The target is a protein from Lactobacillaceae that contains a HicB-like antitoxin domain, of the kind found in toxin-antitoxin systems. Its site is a largely helical surface where isoleucines lie beside acidic side chains, and the binder is an antibody Fv that meets it through the heavy chain.

Target sequence, possibly one domain of the protein: MEKNEVAYPAVIKQDKGQTVIHFPDLPDADVTDADEQRARLRAKIGLAIIIIDLESHYEPVPKPSSLQSVQNRLGKGAQVEMIETDLSQY

Starting design: VH: QVQLVQSGAEVKKPGSSVKVSCKASGGRLHLYIVSWVRQAPGQGLEYLGWIMHLLGSLKYNEKFKGRVTITADKSTSTAYMELSSLRSEDTAVYYCARYFYPFGHGLTRNAYWGQGTMVTVSS VL: DVVMTQSPLSLPVTLGQPASISCRSSQSVDESDPDNGLYWFQQRPGQSPRRLIYKISNQDSGVPDRFSGSGSGTDFTLKISRVEAEDVGVYYCMQVYNGDWTFGQGTKLEIK

Modelled complex:
Amino acid sequence: MEKNEVAYPAVIKQDKGQTVIHFPDLPDADVTDADEQRARLRAKIGLAIIIIDLESHYEPVPKPSSLQSVQNRLGKGAQVEMIETDLSQY
Amino acid sequence: QVQLVQSGAEVKKPGSSVKVSCKASGGRLHLYIVSWVRQAPGQGLEYLGWIMHLLGSLKYNEKFKGRVTITADKSTSTAYMELSSLRSEDTAVYYCARYFYPFGHGLTRNAYWGQGTMVTVSS
Amino acid sequence: DVVMTQSPLSLPVTLGQPASISCRSSQSVDESDPDNGLYWFQQRPGQSPRRLIYKISNQDSGVPDRFSGSGSGTDFTLKISRVEAEDVGVYYCMQVYNGDWTFGQGTKLEIK
């Protein structure tokens, strides 16, 4: 099976015992979960579903921002990571 | 363009079962929450249950637990609701609906509803 | 068990005037819980329901600006700033709590 990998920058923070993962380019993929591992898994799944949904409607998929541009905007204290998902798994 | 097309109207006798289908013509239904809601004549909306096939998750309204079975078929993009041991009070229009469920935001983005399936239970 | 109570159940309104529908829940809506939420639906005569408002105050795509949702805790309101003829129908609030969906009884909006 051909892989169809995409990656988007996400801002990860802890807020009142919750892990919050925010995608600046695709806010509809945002997740909040008390368990960080589950939040990260849900973020990968949610990211894939949103992109598949946009493509199925022939809507433009926002291009991912670079990790560096998001980090620069938020400052050195912000936790910013690329979250990768494989659309072919869905 | 997503459309949910439900199976046709049915007339059933008490004690029998009915199985209603809900097919998505424009999307991968297994990636979404599919819920089932009914409306008896002149009455409000009543939730039956939902399935999220991708995650293997489902929930039934306790009122109907034991009588309602909700399933989905990925290859045909179709969900099913089966209601057993039918009674006259099960006479209603049955709707399926599809919801986008990005974790952390609940039921966001546009929902799509089927046209409804009239099920009449009479002797 | 969550109980959703709407008022009024029947709402005759003069065309062009505002309308307000209240919804009260026996279970507080905790906005910090991502699996919790409050929603509003419209059902025009002879049609399937459609969602107007998700998560208390967010308009669905294509919903006219005259519809707005508000509230917190156990008390929520749907407002129509200026009622139009096409707004005739039944309005339902719905809460999702622990995966269970509970609809209010409905409010029938009519032009008087």

All structures and binding effects here are computed, and none is measured. Residues are numbered sequentially along each chain, without an antibody numbering scheme. Each mutant is built on and compared with the reference, the best design so far.

## Heavy Tyr32 to Asp

Heavy Tyr32, in CDR-H1, rests against target Asp53 and hydrogen-bonds to it. How would binding shift if the binder took on tyrosine 32 to aspartate?

It is predicted to weaken greatly. The mutant cannot be placed on the target with confidence, so its contacts are unknown. Plausibly, the short acid loses the ring's packing and repels Asp53.

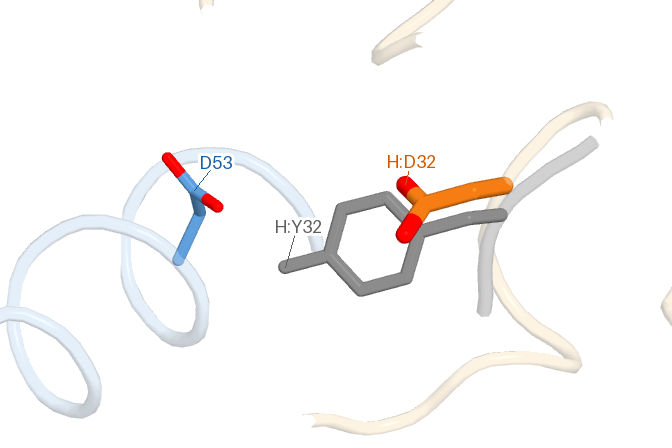
Heavy tyrosine 32 to aspartate beside target Asp53, with the old side chain gray, the new one orange and the target residue blue. In every panel, a dashed line is a polar contact in that particular model; the text counts only contacts that most of the models share.

## Heavy Gly104 to Asn

Heavy Gly104, in CDR-H3, has no stable contact with the target. Say we engineer glycine 104 to asparagine into the binder: gain, loss, or no real change in binding?

A large predicted gain, and this mutant becomes the reference. Asparagine lies against target Val31 and Thr32 and hydrogen-bonds to the Thr32 backbone, while heavy His105 gains a bond to the backbone of target Asp28. The amide probably anchors the loop to the target's strand.

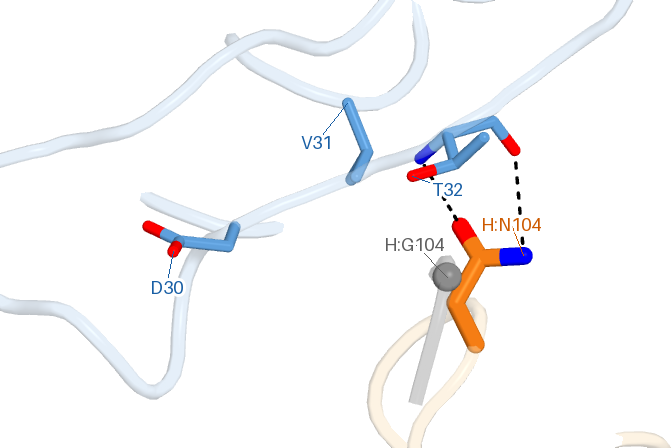
Heavy glycine 104 to asparagine, with target Asp30, Val31 and Thr32.

## Heavy Asn104 to Ser

Heavy Asn104 now engages target Val31 and Thr32. Does asparagine 104 to serine favour binding or disfavour it?

It strongly disfavours predicted binding, so asparagine stays. Serine bonds to the backbone of target Asp30 and Thr32, but the packing disappears, and heavy His105 loses backbone bonds to the target. Hydrogen bonding alone seems insufficient without asparagine's fuller fit.

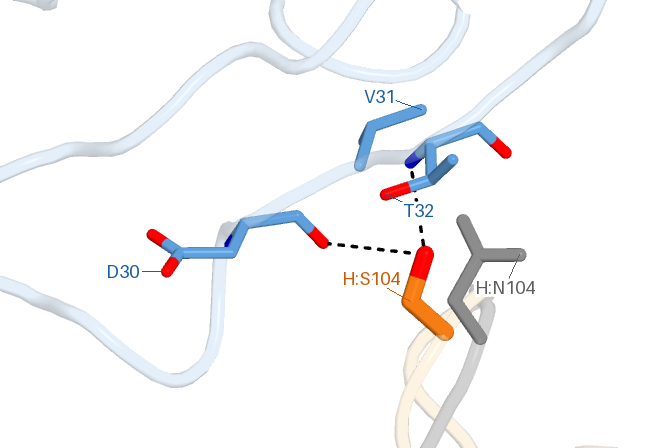
Heavy asparagine 104 to serine, with target Asp30, Val31 and Thr32.

## Heavy Arg98 to His

Heavy Arg98, at the base of CDR-H3, forms a salt bridge with target Asp53. What does arginine 98 to histidine do to binding?

It weakens modelled binding sharply. Histidine finds no lasting partner, and heavy His105 lets go of target Asp28. Shorter and mostly uncharged, histidine is probably unable to reach Asp53 or balance its charge.

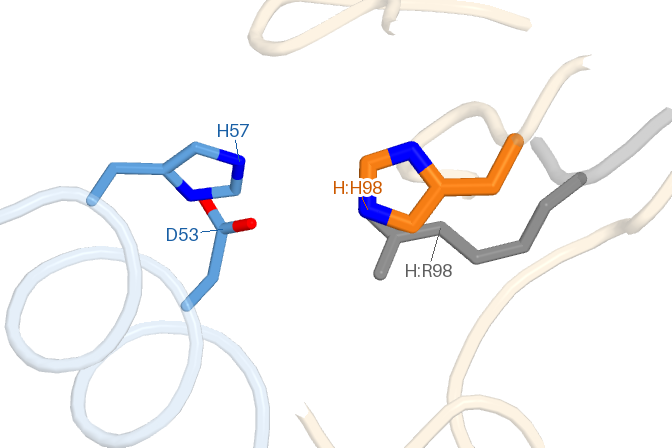
Heavy arginine 98 to histidine, near target Asp53 and His57.

## Heavy Leu54 to Val

Heavy Leu54, in CDR-H2, leans on target Tyr90 in the reference. Does leucine 54 to valine reduce affinity?

No, it raises predicted affinity, and the substitution is carried forward. Valine touches target Ile45 as well as Tyr90, while heavy Leu31 reaches target Ile49 and heavy Leu55 reaches Ile45. The shorter side chain may let these hydrophobic surfaces settle together, outweighing some polar contacts lost in CDR-H3.

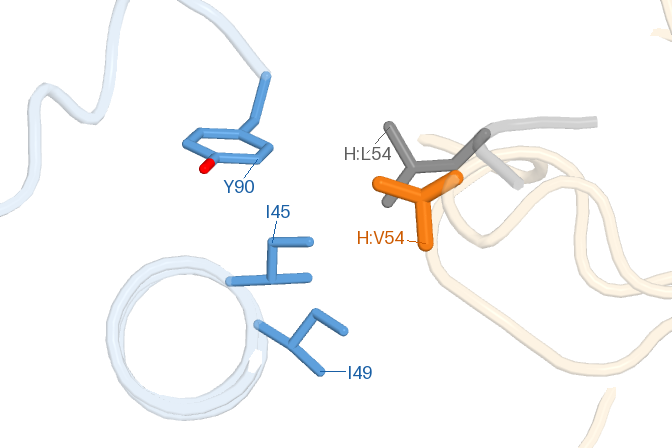
Heavy leucine 54 to valine, among target Ile45, Ile49 and Tyr90.

## Heavy Arg28 to Lys

Heavy Arg28, in CDR-H1, lies against target Ile52 and bonds to the backbone of target Tyr90. How would binding shift with arginine 28 to lysine?

It is expected to stay about the same, and the reference stands. Lysine keeps the backbone bond but loses the Ile52 contact, which suggests that this bit of packing contributes little.

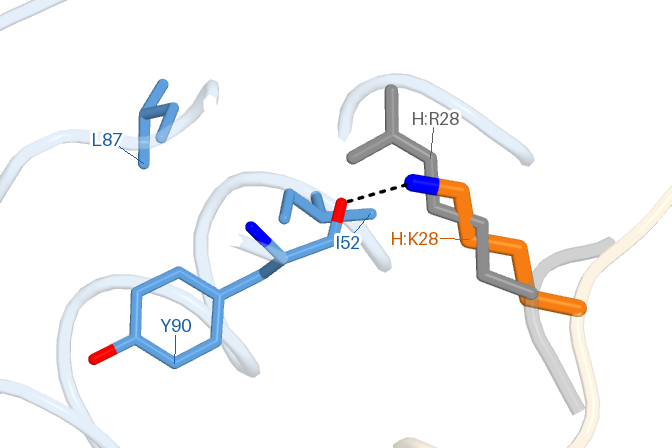
Heavy arginine 28 to lysine, with target Ile52, Leu87 and Tyr90.

## Heavy Tyr112 to Lys

Heavy Tyr112, at the end of CDR-H3, hydrogen-bonds to target His57. Say we introduce tyrosine 112 to lysine: gain, loss, or no real change?

A large loss in computed binding. Lysine makes no consistent contact with the target. A flexible, charged chain is probably a poor replacement for a flat ring beside the histidine.

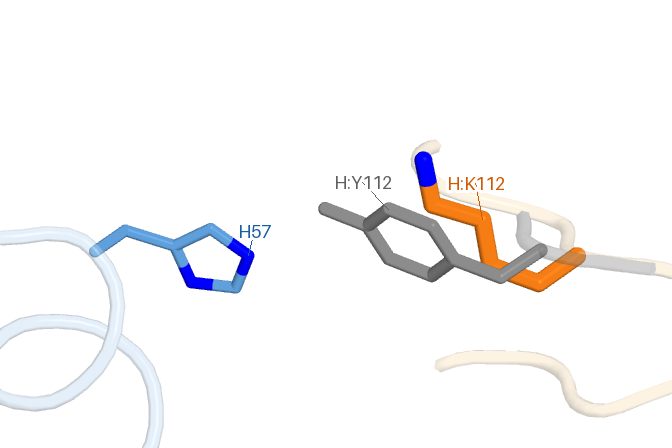
Heavy tyrosine 112 to lysine, beside target His57.

## Heavy Tyr32 to Leu

Heavy Tyr32 still offers target Asp53 both packing and a hydrogen bond. Does tyrosine 32 to leucine favour binding or disfavour it?

The prediction is strongly unfavourable, and no reliable bound arrangement emerges to explain it. Since leucine is neutral, charge repulsion cannot be the whole story at this position. Tyrosine's reach, ring or hydroxyl probably matters in its own right.

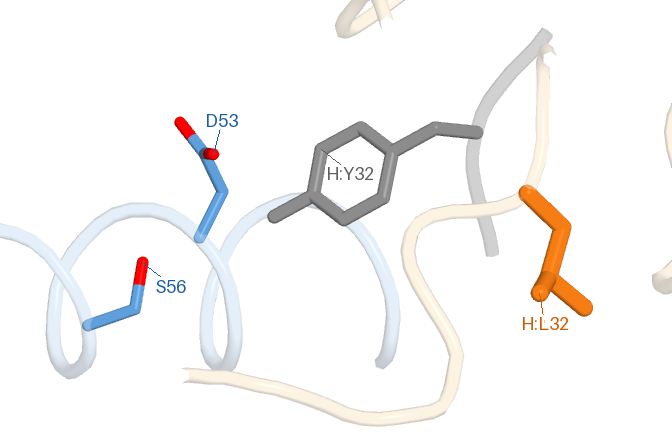
Heavy tyrosine 32 to leucine, laid onto the reference pose near target Asp53 and Ser56.

## Heavy Phe100 to Leu

Heavy Phe100, in CDR-H3, sits against target Ile50 and Asp53. What does phenylalanine 100 to leucine do to binding?

Nothing notable: predicted binding holds steady, and the reference keeps phenylalanine. Leucine touches the same residues, while heavy Pro102 shifts its contact from target Asp28 to Ile50. An aromatic ring appears dispensable when another sizeable hydrophobic group fills the space.

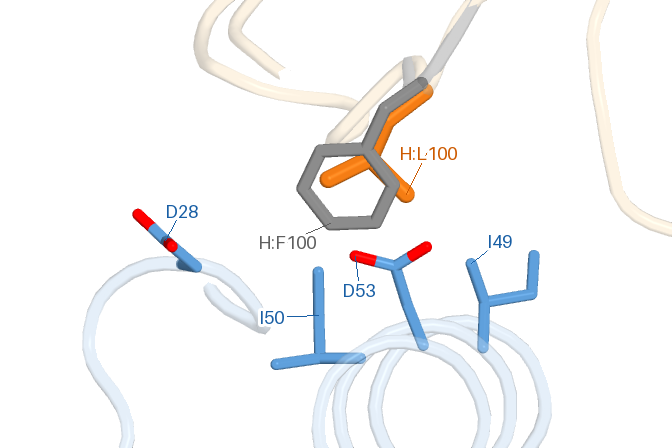
Heavy phenylalanine 100 to leucine, with target Asp28, Ile49, Ile50 and Asp53.

## Heavy Phe100 to His

With heavy Phe100 again covering target Ile50 and Asp53, does phenylalanine 100 to histidine reduce affinity?

Yes, modelled affinity falls steeply. Histidine stays against Asp53 but leaves Ile50, and heavy Pro102 and Arg109 lose interactions with target Asp28. A polar ring likely suits the isoleucine poorly, whereas phenylalanine and leucine both shield it from water.

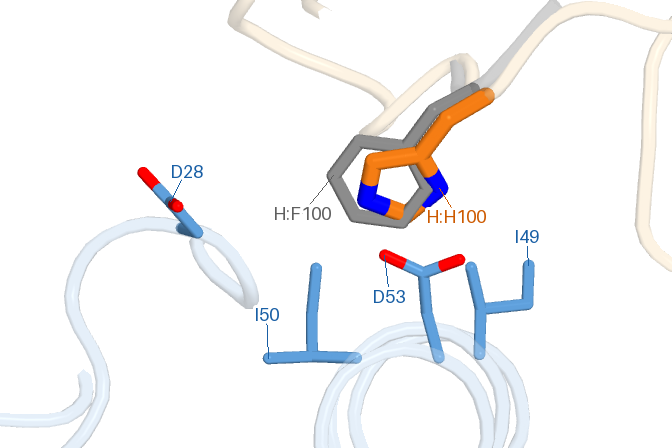
Heavy phenylalanine 100 to histidine, with target Asp28, Ile49, Ile50 and Asp53.

## Heavy His105 to Met

Heavy His105, in CDR-H3, bonds to the backbone of target Pro27 and rests on target Asp28. How would binding shift with histidine 105 to methionine?

It is predicted to weaken greatly. Methionine only grazes Asp28, and its side chain cannot donate a hydrogen bond. Heavy Asn104 also loses its packing on target Val31 and its bond to the Thr32 backbone, so histidine may help hold its neighbour in place.

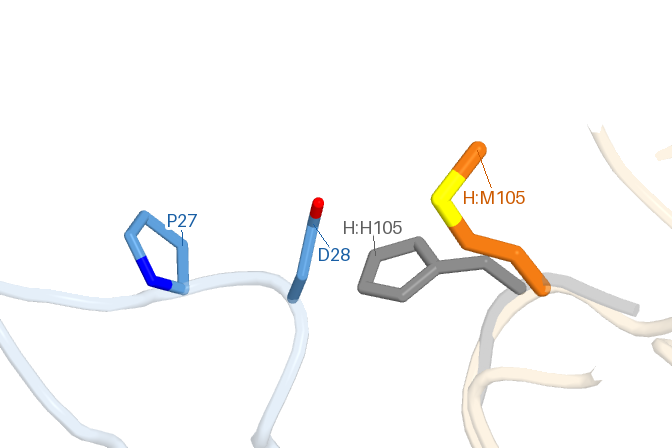
Heavy histidine 105 to methionine, near target Pro27 and Asp28.

## Heavy Leu31 to Ile

Heavy Leu31, in CDR-H1, nestles among target Ile49, Ile52 and Tyr90. Say we make the substitution leucine 31 to isoleucine: gain, loss, or no real change?

No real change is predicted, and leucine stays. Isoleucine meets the same partners, so this hydrophobic patch seems to tolerate different branching in a side chain of equal size.

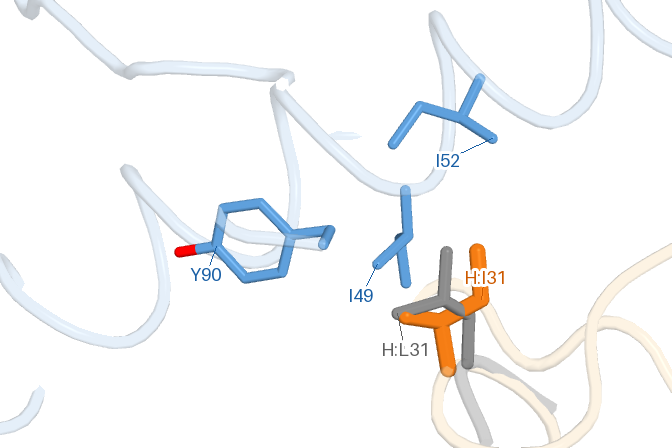
Heavy leucine 31 to isoleucine, among target Ile49, Ile52 and Tyr90.

## Heavy Leu55 to Gly

Heavy Leu55, in CDR-H2, touches target Ile45. Does leucine 55 to glycine favour binding or disfavour it?

It disfavours computed binding. The Ile45 contact vanishes, and heavy Arg28 and Phe103 come away from target Ile52 and Ile49, respectively. Removing the side chain probably uncovers hydrophobic surface and may loosen the loop.

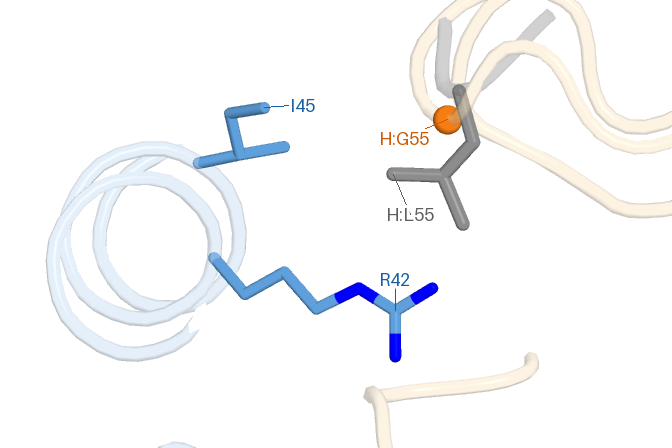
Heavy leucine 55 to glycine, near target Arg42 and Ile45.

## Heavy Pro102 to Ala

Heavy Pro102, in CDR-H3, presses against target Asp28. What does proline 102 to alanine do to binding?

It strengthens predicted binding, giving a new reference. Alanine hardly reaches Asp28, so its own contacts do not explain the gain. However, heavy Arg109 trades a salt bridge with target Asp28 for one with Glu59 and meets Ile50, while heavy Asn110 bonds to target Asp53. Although some packing is lost elsewhere, the loop may seat better without proline's rigid ring.

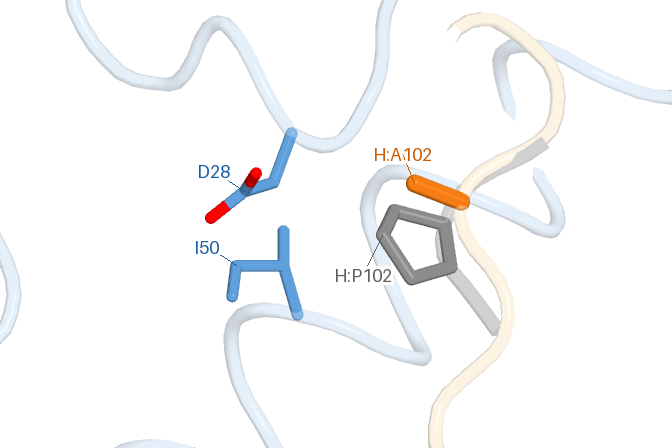
Heavy proline 102 to alanine, with target Asp28 and Ile50.

## Heavy Arg109 to Phe

Heavy Arg109, in CDR-H3, now lies on target Ile50 and forms salt bridges with target Asp53 and Glu59. Does arginine 109 to phenylalanine reduce affinity?

Yes, predicted affinity drops. The ring contacts target Asp28 and Ile50, but the salt bridges go, as do hydrogen bonds from heavy His105 and Asn110. Packing apparently cannot replace a positive charge among these acids.

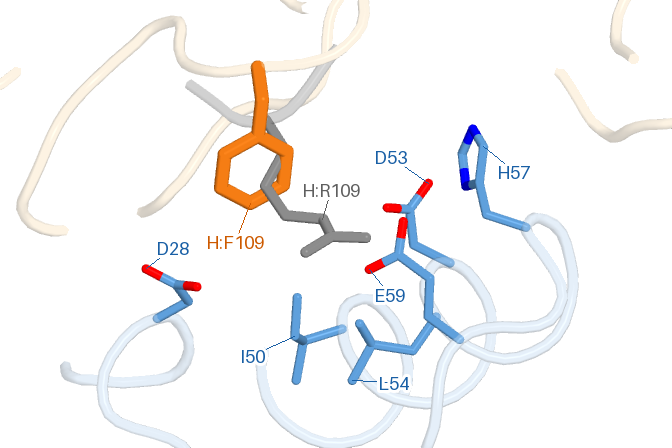
Heavy arginine 109 to phenylalanine, with target residues including Asp28, Ile50, Asp53 and Glu59.

## Heavy Tyr112 to Arg

Heavy Tyr112 retains its hydrogen bond to target His57. How would binding shift with tyrosine 112 to arginine?

It is expected to weaken. The new arginine merely brushes His57, while heavy Arg98 bonds to that histidine and gives up its salt bridge with target Asp53. Besides removing the ring, the substitution may disturb Arg98 by placing a like charge nearby.

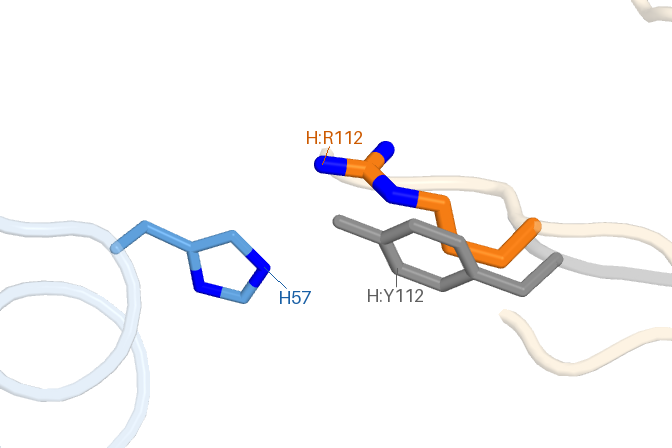
Heavy tyrosine 112 to arginine, beside target His57.

## Heavy Tyr112 to Phe

Say we engineer heavy tyrosine 112 to phenylalanine, removing the hydroxyl from the residue that bonds to target His57. Gain, loss, or no real change?

No real change in modelled binding, so tyrosine remains. Phenylalanine rests against His57 without the hydrogen bond. Taken with the lysine and arginine mutants, this suggests that the ring matters more than the hydroxyl.

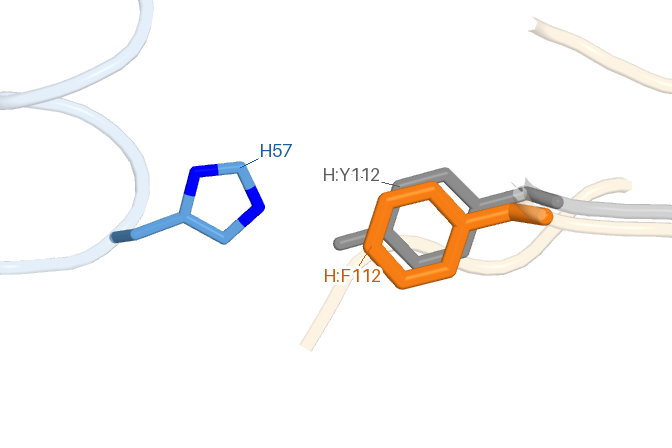
Heavy tyrosine 112 to phenylalanine, beside target His57.

## The best design and what the target wants

The best design carries three heavy-chain substitutions: glycine 104 to asparagine, leucine 54 to valine and proline 102 to alanine. Its predicted binding is far better than the starting design's, and its interface is modelled with confidence.

Its sequence: VH: QVQLVQSGAEVKKPGSSVKVSCKASGGRLHLYIVSWVRQAPGQGLEYLGWIMHVLGSLKYNEKFKGRVTITADKSTSTAYMELSSLRSEDTAVYYCARYFYAFNHGLTRNAYWGQGTMVTVSS VL: DVVMTQSPLSLPVTLGQPASISCRSSQSVDESDPDNGLYWFQQRPGQSPRRLIYKISNQDSGVPDRFSGSGSGTDFTLKISRVEAEDVGVYYCMQVYNGDWTFGQGTKLEIK

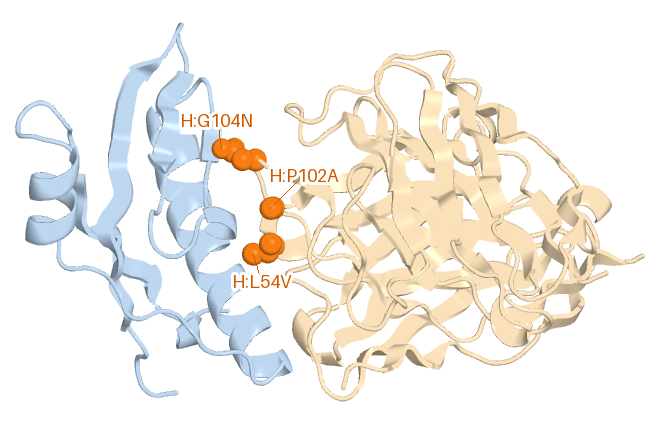
The whole final complex, with the target pale blue, the binder pale orange and the side chains that differ from the start as orange spheres.

The predictions favour a binder that surrounds target Asp53 with hydrogen-bond donors and positive charge: heavy Tyr32, Arg98 and Arg109, the last also pairing with target Glu59. Along the target's stretch from Pro27 to Thr32, they favour heavy Asn104 and His105, polar residues that engage the backbone, with alanine preferred to proline at heavy position 102.

Over the target's isoleucines and Tyr90, they favour hydrophobic cover from the heavy chain: leucine or isoleucine at 31, valine at 54, leucine at 55, and phenylalanine or leucine at 100. Heavy Phe103 also packs here, though no mutant tests it. Heavy position 112 suits an aromatic ring beside target His57, and heavy 28 accepts arginine or lysine.

On the same predictions, the heavy-chain changes to avoid are aspartate or leucine at 32, loss of charge at 98 or 109, a polar ring at 100, very small residues at 55 or 104, methionine at 105, and a positive side chain at 112.